The starting design is a 71-residue helical minibinder against a YjcQ family protein from Romboutsia.

Target sequence: MNDIKIKILDKLNFGLNVTYKTSGIERSLFNSIVKELAEDGYVKFTPETNEMFKDDVNNVRITSKGKEFIENYKK

Starting design: SELEEVVSELVSYIEANKERMLRKSAALYDNAVQLAAYGKEVVNGNYSESEKREAVKMIREDLAVIKRAAQ

Folding the sequences together gives this model.
Amino acid sequence: MNDIKIKILDKLNFGLNVTYKTSGIERSLFNSIVKELAEDGYVKFTPETNEMFKDDVNNVRITSKGKEFIENYKK
Amino acid sequence: SELEEVVSELVSYIEANKERMLRKSAALYDNAVQLAAYGKEVVNGNYSESEKREAVKMIREDLAVIKRAAQ
Repeated sequence: MNDIKIKILDKLNFGLNVTYKTSGIERSLFNSIVKELAEDGYVKFTPETNEMFKDDVNNVRITSKGKEFIENYKK
Repeated sequence: SELEEVVSELVSYIEANKERMLRKSAALYDNAVQLAAYGKEVVNGNYSESEKREAVKMIREDLAVIKRAAQ
């Protein structure tokens, strides 16, 4: 698990909004990382439906698996 | 503007409560500072009214979480 993924999970577990705008991460990299986290079951998101922004992820939320992981990581 | 007001409130809160936040968690303080940087970027940049309204919403939500965590 790389540092960017850890920071995203930690921020979500804290209850804060996580978007590419607030994260300081380049947009396409952010979208890719969130999709990787979702594939591994750590987060869920709502895909963007607007064709202009079709690769974007919205409403990123941490799952129970993600919470367990990040809370154990910080021990 | 509404955006400028909410960013000013966030910045003032961070300044007044820095030590309290750091005693709770360095991450809490770092997250608050990062949120302020985002807010300032939207204030100073060429963002649409829709993007500014989104920023206001996100900053208000996150500030409420930050205040609760710092108690």

The binder meets the target with its second and third helices. Binder L28 and A69 rest against target F14, while N31 and V65 cover target L16. Binder M58, E61 and D62 gather around N17 in the same target loop. Binder Q34 hydrogen-bonds to target K11 and S23, Y38 lies against target K21 and T22, and E51 and E54 form salt bridges with that lysine. All structures and outcomes here are computed, with no experiments behind them. Substitutions always refer to the binder.

## Mutant 1: I14V

Binder I14, in helix 1, has no steady target contact. What is the predicted binding consequence of I14V?

Result: Essentially unaltered binding. Valine makes no steady contact either, and the starting design stays.

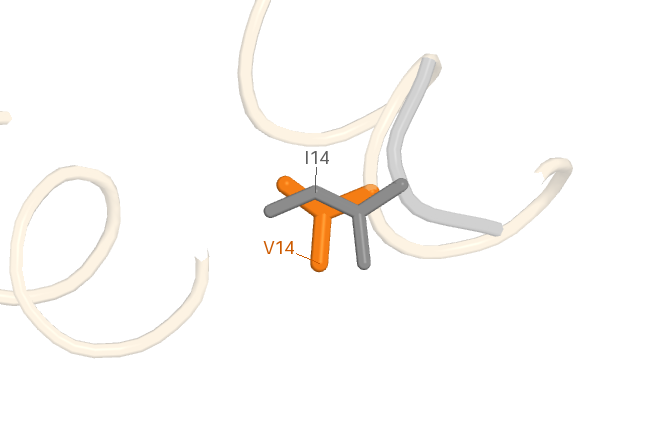
I14V, with no target residue near enough to draw; close-ups show old side chains in gray, new ones in orange and target residues in blue. Each close-up shows one of several predicted models, with close polar atoms joined by dashes; only those that persist from model to model count as bonds in the text.

## Mutant 2: Y38L/V65H

Binder Y38 touches target K21 and T22, and V65 touches target G15 and L16. Is Y38L/V65H an improvement?

Result: No, it is predicted to be a large step backward. No reliable pose emerges. Losing the ring or placing a polar histidine beside target L16 could each be responsible.

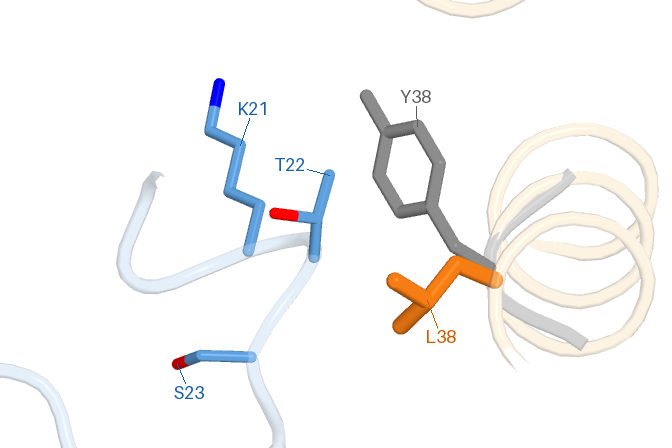
Y38L overlaid on the earlier pose, with target K21, T22 and S23.

## Mutant 3: Y38F/E54L

Binder Y38 and E54 both engage target K21. Would Y38F/E54L disrupt binding?

Result: Yes, predicted binding is severely disrupted. The binder cannot be placed with confidence. A hydroxyl and a negative charge disappear together, so their effects cannot be separated.

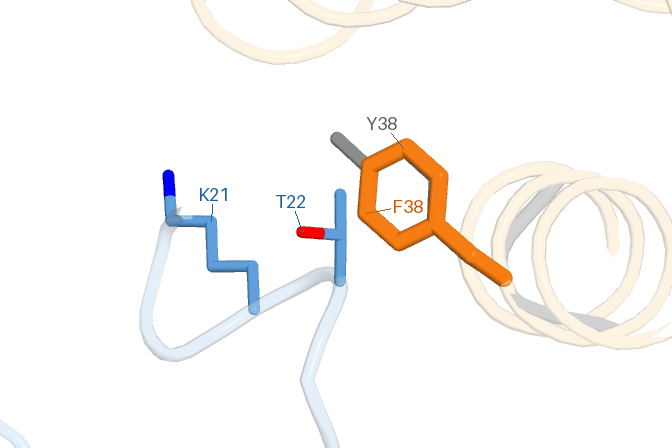
Y38F overlaid on the earlier pose, with target K21 and T22.

## Mutant 4: M58I

Binder M58, in helix 3, rests against target N17 and T22. Say it becomes isoleucine: gain, loss or no real change?

Result: A predicted gain, and M58I is carried forward. Isoleucine touches the same residues, but its stiffer, branched side chain may fit them more snugly.

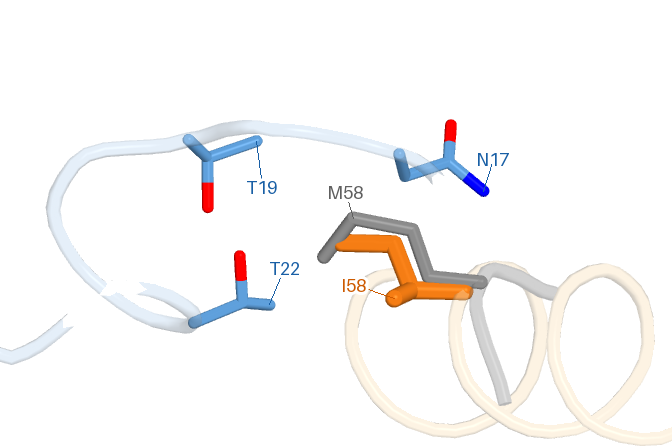
M58I beside target N17, T19 and T22.

## Mutant 5: E54A/I58V

Binder E54 pairs with target K21, and I58 touches target N17 and T22. Assume E54A/I58V is introduced. Is binding predicted to drop?

Result: Yes, far below the best design so far. Alanine loses the salt bridge, and the shorter valine reaches only target N17. Either loss could matter.

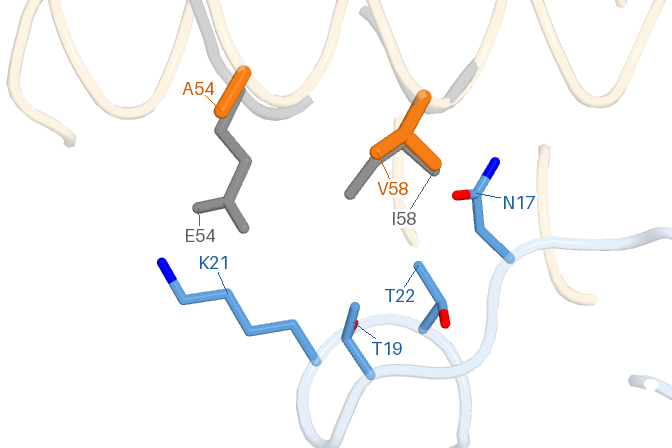
E54A/I58V beside target N17, T19, K21 and T22.

## Mutant 6: S50D/D62Q

In binder helix 3, S50 has no steady target contact, while D62 touches target L16 and hydrogen-bonds to the backbone and side chain of target N17. What does S50D/D62Q do to binding?

Result: Predicted binding is reduced. Q62 touches target N17 without those hydrogen bonds, and the pose shifts. Binder S25 and A27 gain contacts, but Q34 loses its hydrogen bonds and E51 its salt bridge. The short aspartate probably helps hold the binder in register.

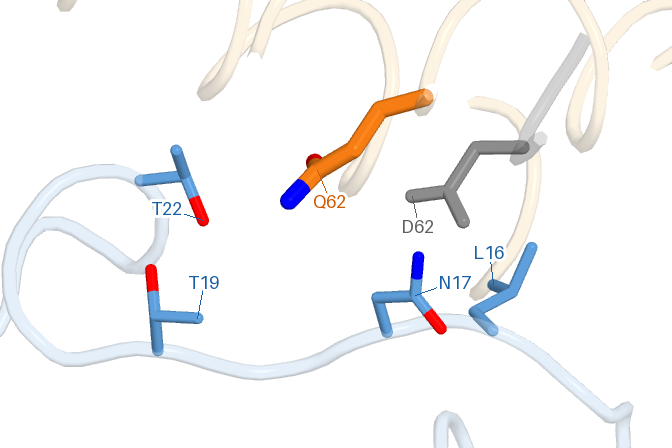
D62Q beside target L16, N17, T19 and T22.

## Mutant 7: Y38E/A69N

Binder Y38 lies along target K21 and T22, and A69 meets target F14. Does Y38E/A69N improve on the best design so far?

Result: No, it is predicted to be far worse, with no dependable pose. Both substitutions put polar groups where packing may matter more.

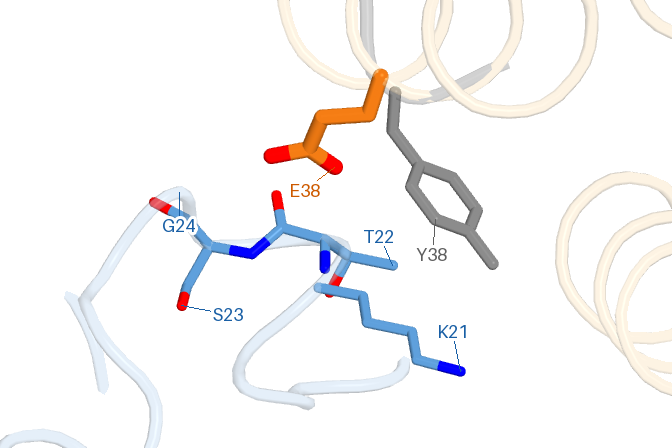
Y38E overlaid on the earlier pose, with target K21, T22, S23 and G24.

## Mutant 8: Y38W

Would Y38W, enlarging the helix 2 ring that rests on target K21 and T22, disrupt binding?

Result: Yes, predicted binding falls sharply. Tryptophan keeps both contacts, but binder E51 loses its salt bridge to target K21. The bulkier ring may disturb that lysine.

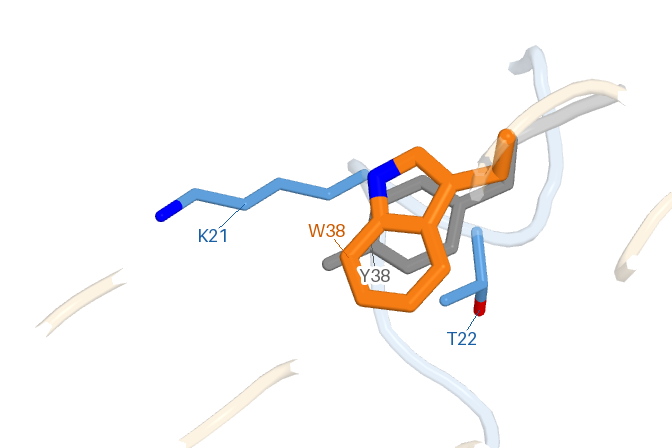
Y38W beside target K21 and T22.

## Mutant 9: A69L

Binder A69, near the end of helix 3, touches target F14. Say it becomes leucine: gain, loss or no real change?

Result: A predicted gain, and A69L is kept alongside M58I. Leucine probably covers more of the hydrophobic F14 ring. Binder A27 now touches that ring too, while V65 loses contact with target G15.

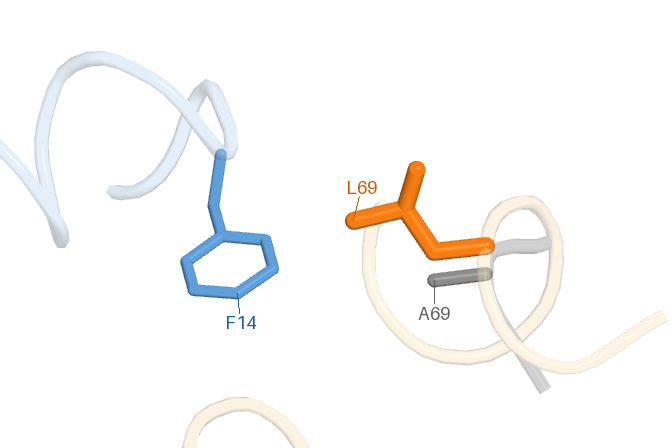
A69L beside target F14.

## Mutant 10: I14V/N31A

Binder I14 lies outside the interface, and N31 in helix 2 currently touches target K11 and L16. Assume I14V/N31A is introduced. Is binding predicted to drop?

Result: No, it is predicted to rise, and both substitutions are kept. A31 touches only target K11, and binder A27 gains target D10. Since I14V alone changes little in the starting design, N31A is the likelier cause, perhaps because small, helix-favoring alanine lets the helix settle closer.

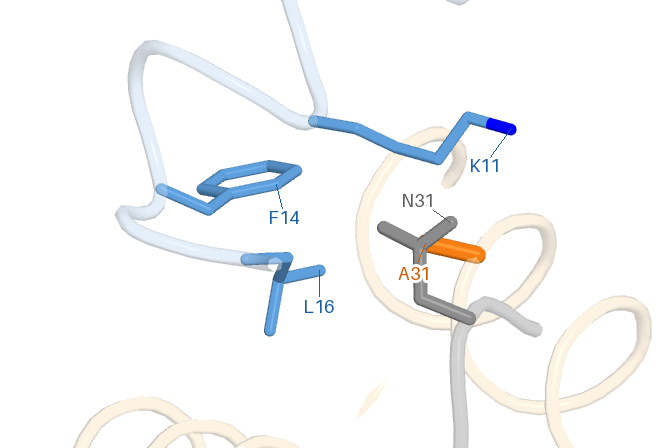
N31A beside target K11, F14 and L16.

## Mutant 11: A16S/Q34D

Binder A16, in helix 1, has no steady target contact, while Q34 hydrogen-bonds to target K11 and the S23 backbone. What is the binding consequence of A16S/Q34D?

Result: Reduced predicted binding. S16 grazes target K74, and D34 forms salt bridges with target K7 and K11. Binder R23 also pairs with target D10 and bonds to the backbones of target I70 and Y73. Losing the bond to target S23 may outweigh these additions.

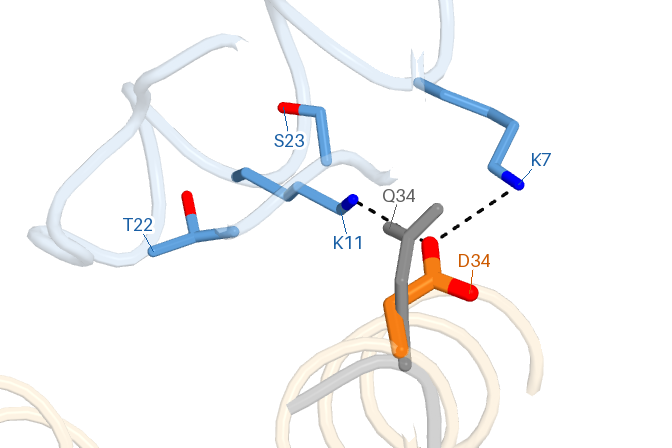
Q34D beside target K7, K11, T22 and S23.

## Mutant 12: S25L/L69W

Binder loop residue S25 just brushes target F14, and L69 sits against it. Is S25L/L69W an improvement over the best design so far?

Result: No, a large step backward is predicted. L25 has no steady contact, W69 touches target F14 and bonds to its backbone, and binder R23 gains the same partners as in mutant 11. These contacts do not explain the decline, though tryptophan may be too bulky.

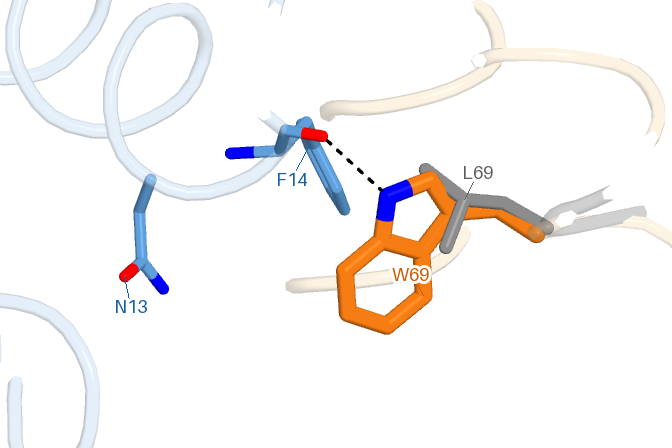
L69W beside target N13 and F14.

## Mutant 13: L69F

Binder L69 leans on target F14. Would L69F disrupt binding?

Result: Yes, predicted binding weakens. Phenylalanine still touches target F14, but a flat, rigid ring may fit less well than leucine.

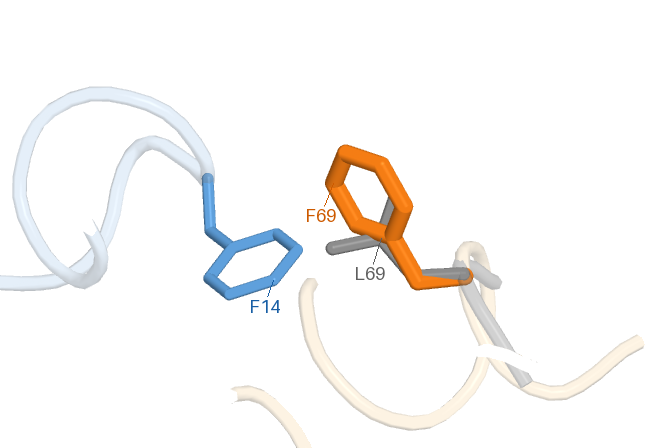
L69F beside target F14.

## Mutant 14: Y38G/I58L

Binder Y38 touches target K21 and T22, and I58 touches target N17 and T22. Say Y38G/I58L is made: gain, loss or no real change?

Result: A predicted loss. The binder adopts a different pose, with G38 grazing target G15 and L16, and L58 against target D10, K11 and F14. Removing the tyrosine plausibly releases an anchor, although I58L may contribute.

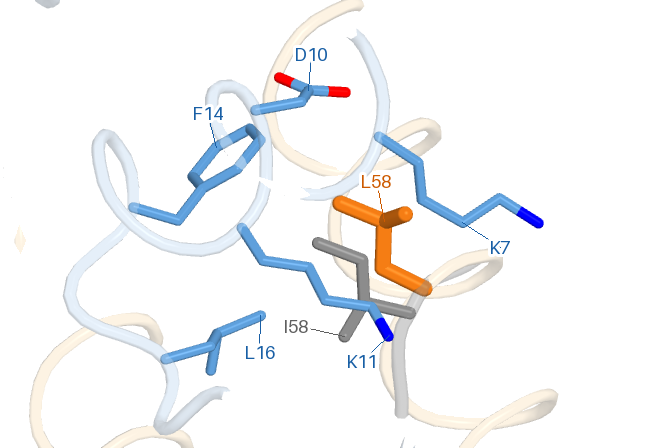
I58L with the old binder overlaid on the new pose, beside target K7, D10, K11, F14 and L16.

## Mutant 15: E51K/D62S

Binder E51 pairs with target K21, and D62 holds the target loop at L16 and N17. Assume E51K/D62S is introduced. Is binding predicted to drop?

Result: Yes, steeply, and the pose is left uncertain. The new lysine may repel target K21, and serine may be too short to replace aspartate's hydrogen bonds.

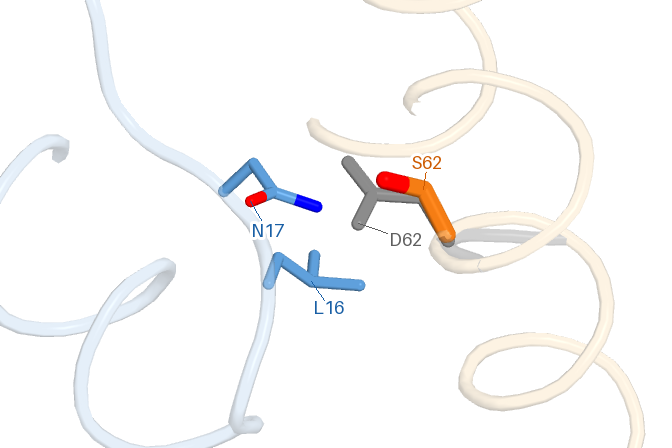
D62S overlaid on the earlier pose, with target L16 and N17.

## Mutant 16: E61K/D62K

Binder E61 and D62 both hydrogen-bond to target N17. What does E61K/D62K do to binding?

Result: Predicted binding is greatly reduced, with no trustworthy placement. Lysine side chains cannot accept hydrogen bonds, which likely deprives target N17 of its partners.

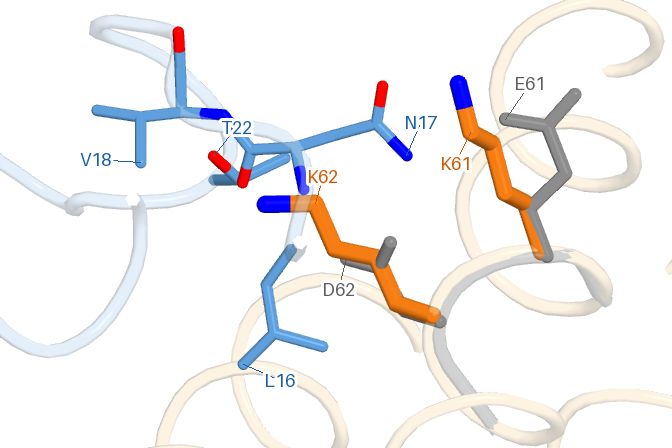
E61K/D62K overlaid on the earlier pose, with target L16, N17, V18 and T22.

## What the predictions favor

The best design overall carries I14V/N31A/M58I/A69L. Its modelled interface is confident, and it is predicted to bind far better than the start.

Final design: SELEEVVSELVSYVEANKERMLRKSAALYDAAVQLAAYGKEVVNGNYSESEKREAVKIIREDLAVIKRLAQ

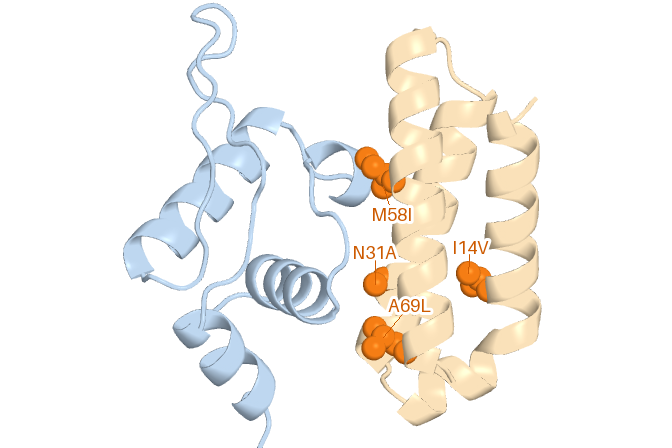
The final complex, with the target in pale blue, the binder in pale orange and side chains that differ from the start as orange spheres.

The predictions favor closely fitted aliphatic side chains on the binder: isoleucine at 58 against target N17 and T22, leucine at 69 against target F14, and probably a small alanine at 31 beside target K11. Binder A27 and L28 complete the packing around target F14, while V65 and I66 cover target L16.

They also favor keeping binder E61 and D62 as hydrogen-bond acceptors for target N17, Q34 spanning target K11 and S23, and Y38 with acidic E51 at target K21. Much of this evidence comes from paired substitutions, so individual contributions remain uncertain. Both mutants lacking binder E54 fare badly, although its salt bridge is absent from the final interface.

The changes to avoid, by these predictions, are replacing binder Y38 or D62, putting aromatic rings at 69, and bringing positive charge toward target N17 or K21. Extra contacts alone do not ensure better predicted binding.